# Side-chain replacements in a nanobody against a bacterial anti-sigma factor antagonist

The surface covered by the binder was a largely hydrophobic patch of a bacterial anti-sigma factor antagonist, formed by helices and a short loop and flanked by charged residues. The binder was a 119-residue nanobody. All structures and binding changes described here were computed, and none was measured in the laboratory.

Target sequence: MNIQVTPLDQDGNIIGLTFEGRLDAASREMAKAELHRQLATPATTLVIDMSGIPFVDSSGLSALVSGLRVAREQGKDIVLVHPNKQAQMIFDLTMMDRVFSIYPSMEVALEHLHAS

Starting binder sequence: QVQLVESGGGLVQAGGSLRLSCAASGYTGSPETTGWYRQAPGKERELVAGINSIFDFIYYADSVKGRFTISRDNAKNTVYLQMNSLKPEDTAVYYCAAIPSISTLPRYWGQGTQVTVSS

Residues were numbered sequentially along each chain, without an antibody numbering scheme. Each round made replacements in the best binder so far, called the template, and was compared with it.

## 1. Thr33 to Leu and Phe57 to Val

The binder with Thr33 to Leu and Phe57 to Val was predicted to grip the target far less tightly. In the template, Thr33 of CDR1 lay against target Thr94 and Met95, and Phe57 of CDR2 covered target Met95, Met96 and Val99. The variant could not be placed reliably. Enlarging one side chain and shrinking the other may have spoiled the fit around Met95.

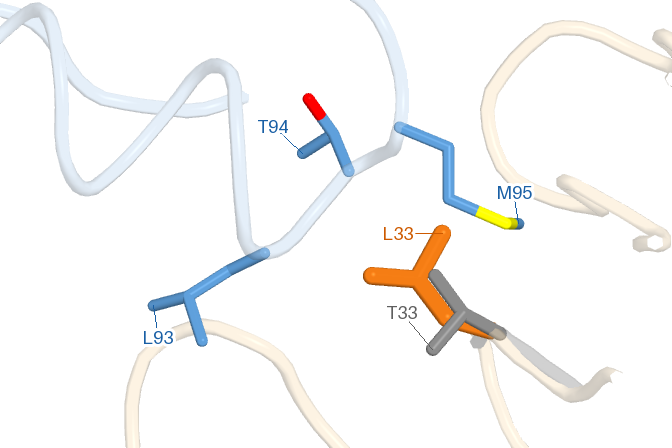
Thr33 to Leu overlaid on the template pose near target Leu93, Thr94 and Met95, with the old side chain gray, the new one orange and target residues blue. In every panel, a dashed line is a polar contact in that particular model; the description keeps to bonds found in a majority of the models.

## 2. Ile54 to Asn and Phe55 to Pro

Ile54 to Asn with Phe55 to Pro, both in CDR2, probably made a worse binder. Ile54 had only grazed target Ser58, but Phe55 had nestled among target Leu61, Ser62, Val65 and Met96, its backbone hydrogen-bonded to Arg69. Neither new residue kept a stable contact, and the binder adopted a different pose, plausibly because the aromatic anchor was gone.

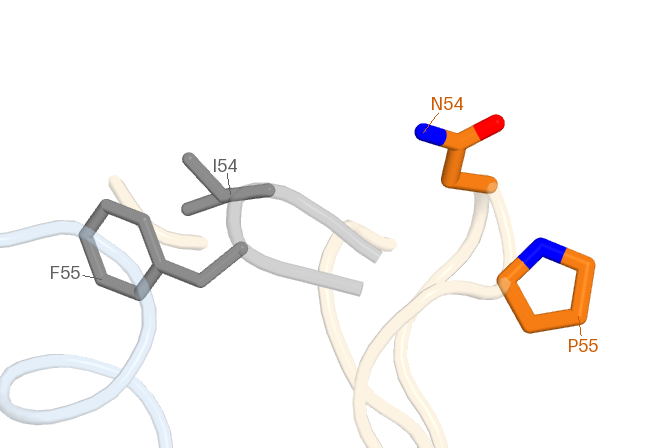
Phe55 to Pro and Ile54 to Asn, with the old binder overlaid on the new pose and no target residue near enough to draw.

## 3. Ile51 to Val and Phe55 to His

With Ile51 to Val and Phe55 to His, the predicted binding outlook was strongly negative. CDR2 position 51 brushed target Met95 before and after. His55 retained target Leu61, Ser62, Val65 and the Arg69 bond but missed Met96, while binder Ile102 lost target Leu93. The smaller, more polar ring may have suited this hydrophobic site poorly.

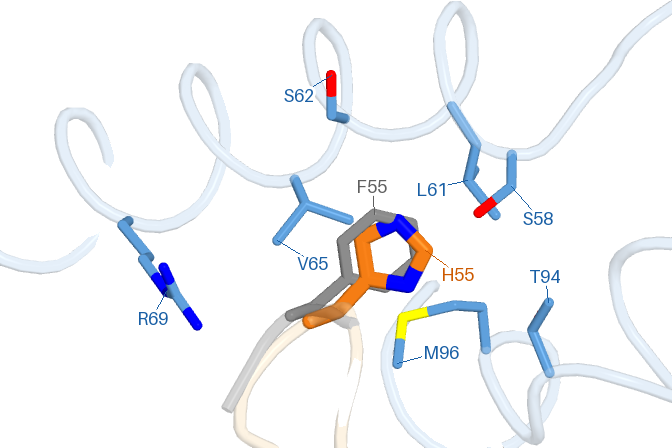
Phe55 to His among target Leu61, Ser62, Val65, Arg69 and Met96.

## 4. Thr33 to Pro and Phe55 to Trp

After Thr33 to Pro and Phe55 to Trp, the binder was expected to bind much more loosely, and no dependable pose emerged. Proline could have distorted CDR1 beside target Thr94 and Met95, or tryptophan could have been too bulky for the space between target Leu61, Val65 and Met96.

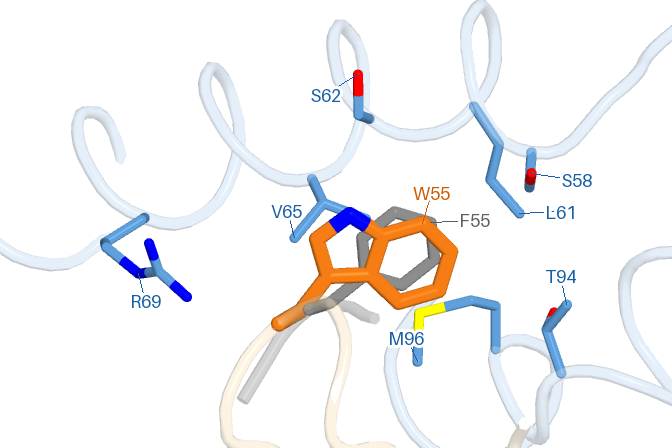
Phe55 to Trp beside target Leu61, Ser62, Val65 and Met96.

## 5. Thr34 to Asn and Phe57 to Ile

Introducing Thr34 to Asn and Phe57 to Ile sharply decreased the predicted affinity. CDR1 position 34 stayed in marginal contact with target Met95. Ile57 kept target Met96 and Val99 but gave up Met95, and binder Thr33 and Ile102 lost target Thr94 and Leu93, respectively. The packing thinned, although these small changes did not clearly account for so large a drop.

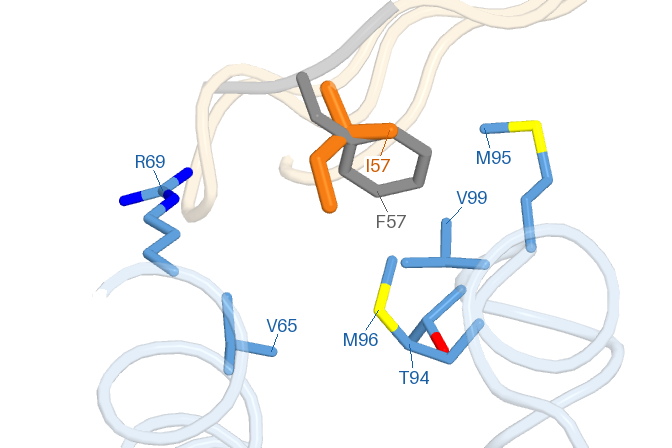
Phe57 to Ile near target Met95, Met96 and Val99.

## 6. Gly50 to Ser and Phe55 to Leu

The form carrying Gly50 to Ser and Phe55 to Leu was predicted to hold the target far less tightly, and its placement was uncertain. Gly50 of CDR2 had just reached target Met95, so a side chain there may have caused crowding. Leucine preserved hydrophobicity at position 55 but lacked the flat ring that had rested on target Leu61 and Val65.

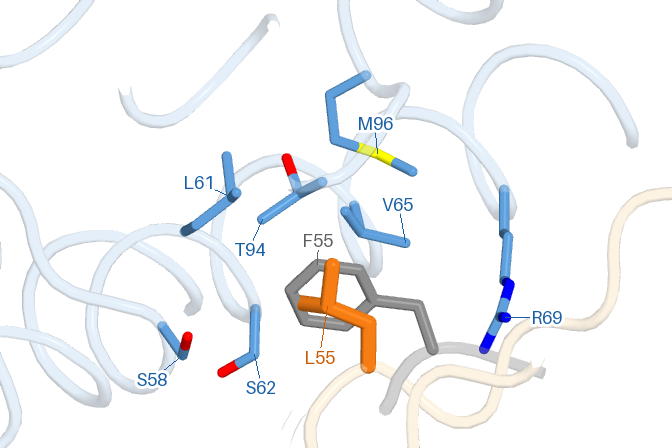
Phe55 to Leu beside target Leu61, Ser62, Val65 and Met96.

## 7. Phe57 to Tyr and Ile102 to Leu

Phe57 to Tyr with Ile102 to Leu gave what was probably a much worse binder. Tyr57 kept target Met96 and Val99 but lost Met95. In CDR3, Leu102 added target Ser58 to the existing Leu93 and Thr94 contacts. Binder Thr33 gained a hydrogen bond to the target Leu93 backbone and also left Met95. A hydroxyl may have been unwelcome among the methionines, but the contacts did not settle the cause.

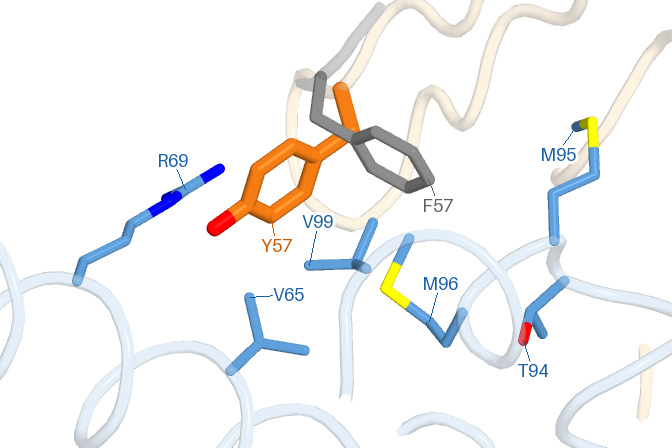
Phe57 to Tyr near target Met95, Met96 and Val99.

## 8. Ile51 to Lys, Asn52 to Gln and Phe55 to Gly

For Ile51 to Lys, Asn52 to Gln and Phe55 to Gly, all in CDR2, the computed outlook was markedly unfavorable, with no reliable pose. Asn52 had hydrogen-bonded to the backbone of target Thr94, and the longer glutamine may have misplaced that amide. Glycine removed the ring at position 55, while lysine put a charge in a formerly hydrophobic position near target Met95.

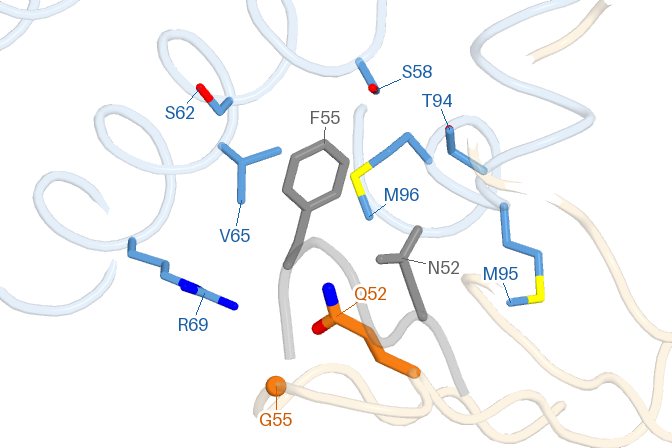
Phe55 to Gly and Asn52 to Gln overlaid on the template pose near target Val65, Thr94, Met95 and Met96.

## 9. Asn52 to Tyr and Tyr59 to Asp

After Asn52 to Tyr and Tyr59 to Asp, the binder was predicted to bind more loosely. Tyr52 traded the target Thr94 backbone bond for packing on Met95, Met96 and Val99. In CDR2, Tyr59 had both lain against and hydrogen-bonded to target Arg98, whereas Asp59 formed a salt bridge with it.

The pose shifted: binder Phe55 left target Leu61 and gained Leu68, Arg69 and Val99, while binder Thr33 and Leu47 lost target Thr94 and Met95, respectively. The new contacts apparently did not compensate. The starting design was still the template.

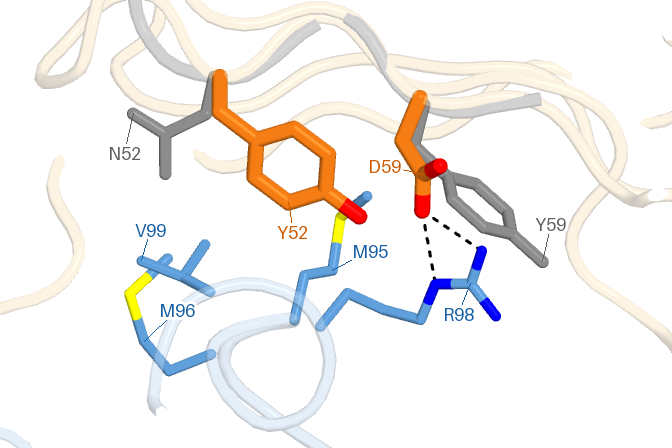
Asn52 to Tyr and Tyr59 to Asp near target Met95, Met96, Arg98 and Val99, with the old binder overlaid on the new pose.

## 10. Phe57 to Leu and Ile102 to Ala

Introducing Phe57 to Leu and Ile102 to Ala greatly lowered the computed affinity and left the pose unresolved. Both replacements removed hydrophobic bulk, one over target Met95, Met96 and Val99 and the other over Leu93 and Thr94. The combined loss may have been too great.

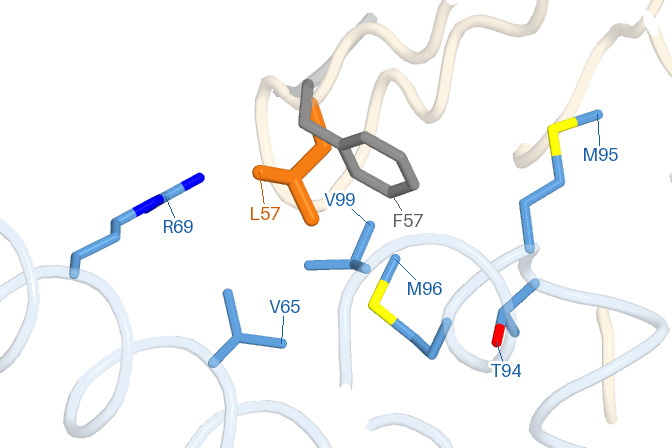
Phe57 to Leu near target Met95, Met96 and Val99.

## 11. Ile51 to Asn and Asn52 to Arg

The Ile51 to Asn and Asn52 to Arg form was predicted to grip far less tightly, and it found no convincing position on the target. Arginine was probably too long to reproduce the short bond to the target Thr94 backbone. Asparagine at position 51, which had only skimmed target Met95, may also have disturbed the binder's own packing.

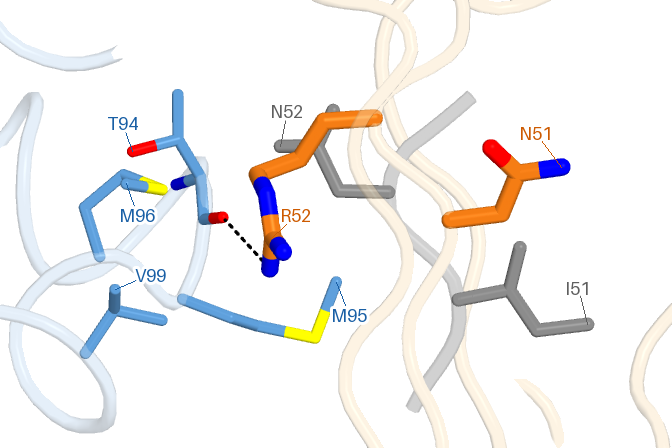
Asn52 to Arg and Ile51 to Asn near target Thr94, Met95, Met96 and Val99.

## 12. Thr33 to Val and Thr34 to Ser

Thr33 to Val with Thr34 to Ser probably made a better binder, and this variant became the template. Val33 kept target Met95 but lost Thr94, Ser34 grazed Met95 as before, and binder Ile102 lost target Leu93. The contacts therefore did not explain the gain. Valine resembles threonine with a methyl in place of the hydroxyl, which may have suited the neighboring methionine.

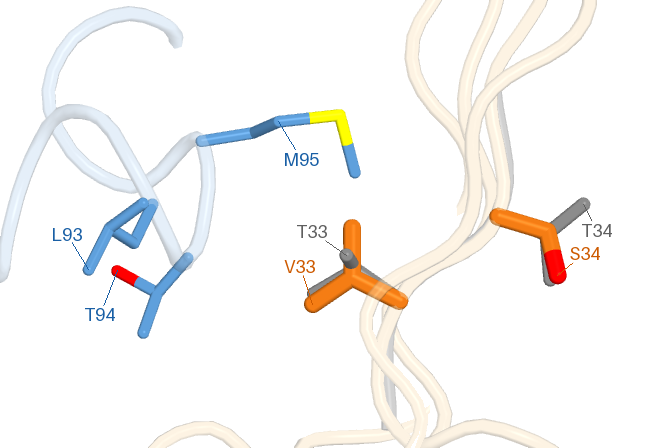
Thr33 to Val and Thr34 to Ser near target Leu93, Thr94 and Met95.

## 13. Phe57 to Arg and Ile102 to Val

With Phe57 to Arg and Ile102 to Val, the predicted outlook was strongly negative, and the complex could not be modelled reliably. In the template, Phe57 rested on target Met96 and Val99, and Ile102 on Thr94. Placing a charge on that hydrophobic surface seemed a likelier cause than trimming one carbon from position 102.

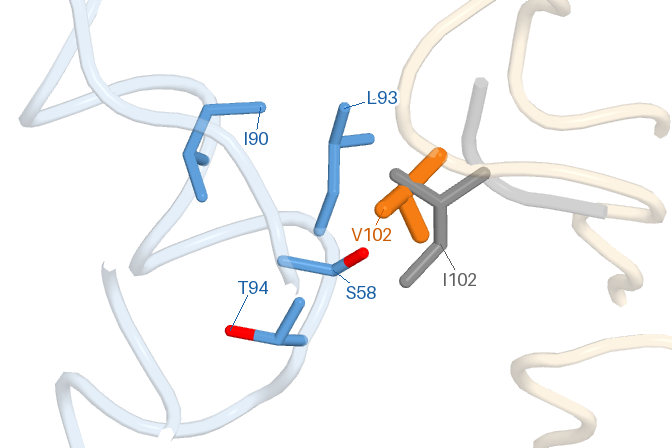
Ile102 to Val near target Ser58, Ile90, Leu93 and Thr94.

## 14. Phe55 to Tyr and Pro106 to Lys

After Phe55 to Tyr and Pro106 to Lys, the binder was expected to bind more tightly, and both replacements were carried forward. Tyr55 kept every contact of the phenylalanine, added target Thr94 and hydrogen-bonded to the backbone of target Ser58. Its hydroxyl thus appeared to find a partner without disturbing the ring.

CDR3 position 106 had no lasting target contact in either form. However, binder Ile102 regained target Leu93, and binder Leu105 settled on Met89 and Leu93, so removing the proline may have helped by freeing the loop.

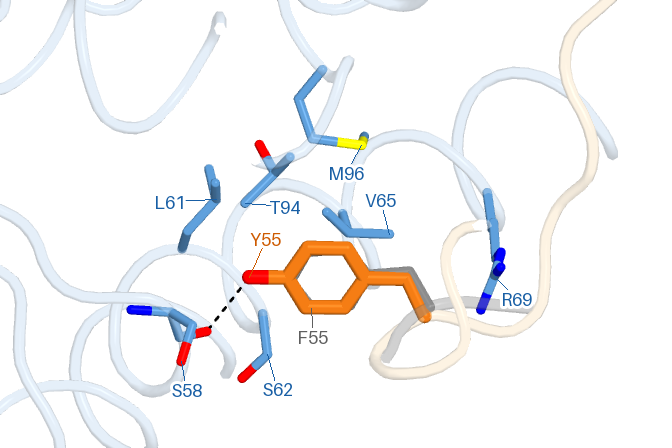
Phe55 to Tyr among target Ser58, Leu61, Val65, Thr94 and Met96.

## 15. Ser34 to Asn, Tyr55 to Phe and Tyr59 to Asp

Introducing Ser34 to Asn, Tyr55 to Phe and Tyr59 to Asp greatly decreased the predicted affinity. Asn34 lost the light contact with target Met95. Phe55 lost the bonds to target Ser58 and Arg69 and the packing on Thr94, and binder Ile102 left target Leu93.

Asp59 stayed against target Arg98 and added a salt bridge. The backbone of binder Tyr60 also bonded to Arg98, and binder Leu105 reached target Ile90. As in round 9, the charge pair evidently did not offset the losses.

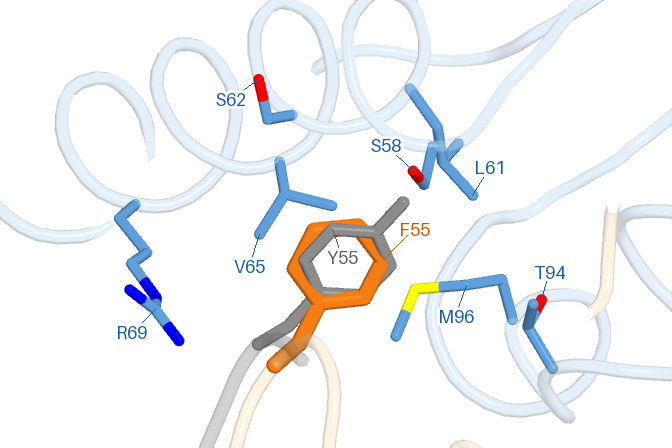
Tyr55 to Phe among target Ser58, Leu61, Val65, Arg69 and Met96.

## 16. Phe57 to Leu, Tyr59 to Trp and Ile102 to Val

The form with Phe57 to Leu, Tyr59 to Trp and Ile102 to Val was predicted to grip more tightly and became the template. Of target Met95, Met96 and Val99, Leu57 retained only Met96. Val102 kept target Leu93 and Thr94 but dropped Ser58, and Trp59 lay against target Arg98 as tyrosine had.

These reduced contacts did not explain the gain, though the broader indole may have stacked better on the arginine. Leu57 and Val102 had each appeared in a poorly rated variant, suggesting that their effects depended on the accompanying residues.

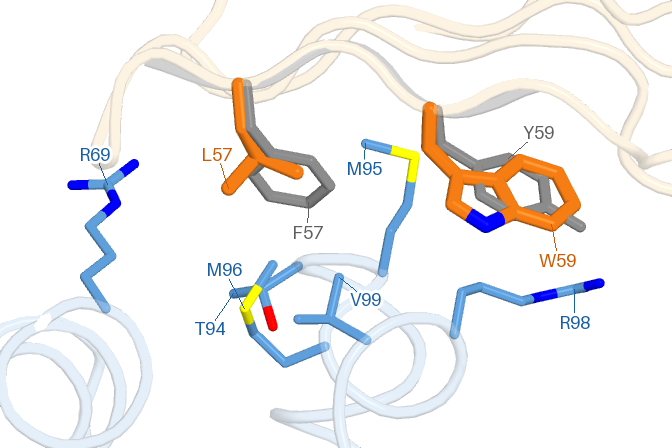
Phe57 to Leu and Tyr59 to Trp near target Met95, Met96, Arg98 and Val99.

## 17. Leu57 to His and Leu105 to Trp

Leu57 to His with Leu105 to Trp probably made a worse binder, and the template was retained. His57 touched target Val99 as well as Met96. Trp105 extended the CDR3 contacts from target Met89 and Leu93 to Gln86 and Ile90, and binder Val102 also reached Ile90. The wider contact did not account for the decline, which may have reflected a polar ring on a hydrophobic patch or crowding by tryptophan.

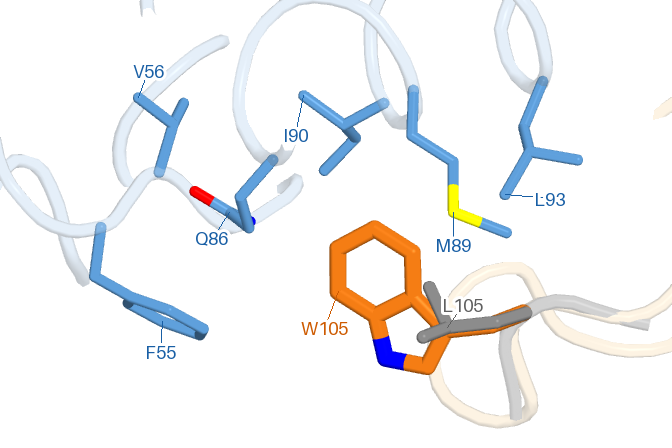
Leu105 to Trp near target Gln86, Met89, Ile90 and Leu93.

## The resulting design and what the target favored

The best design came from round 16. It combined Thr33 to Val, Thr34 to Ser, Phe55 to Tyr, Phe57 to Leu, Tyr59 to Trp, Ile102 to Val and Pro106 to Lys. Its interface was modelled with confidence, and its predicted binding was far better than that of the starting design.

Final binder sequence: QVQLVESGGGLVQAGGSLRLSCAASGYTGSPEVSGWYRQAPGKERELVAGINSIYDLIWYADSVKGRFTISRDNAKNTVYLQMNSLKPEDTAVYYCAAIPSVSTLKRYWGQGTQVTVSS

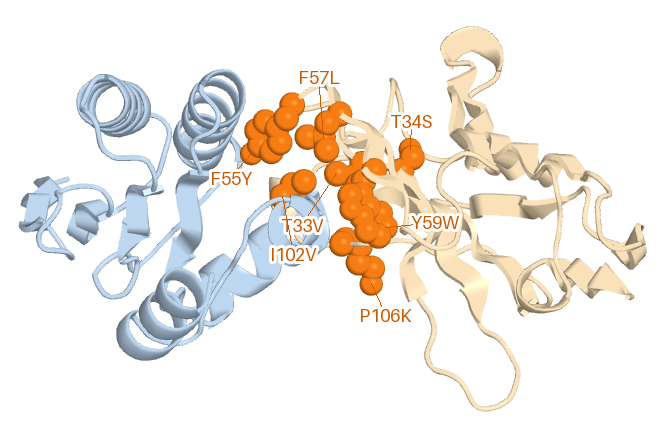
The final complex, with the target pale blue, the binder pale orange and the side chains that differ from the start shown as orange spheres.

No replacement was tested alone, so the preferences below were inferred from combinations. In CDR2, the predictions favored a six-membered aromatic ring at position 55, preferably tyrosine, packed among target Leu61, Ser62, Val65 and Met96 and bonded to the Ser58 backbone. They also favored Asn52 for its bond to the target Thr94 backbone, a nonpolar side chain at position 57 over target Met96, and a large aromatic at position 59 against target Arg98.

Elsewhere, the favored side chains were mostly aliphatic. Binder Val33 and framework Leu47 covered target Met95, while Ile99, Val102 and Leu105 of CDR3 surrounded target Leu93. Binder Arg107 held target Asp92 through a salt bridge and a bond to its backbone.

The predictions disfavored variants that lengthened Asn52, put anything but phenylalanine or tyrosine at position 55, placed polar or charged groups at position 57, or carried asparagine at 34 or aspartate at 59. Close shape and chemical matching on the hydrophobic patch appeared to matter more than added contacts or a new salt bridge.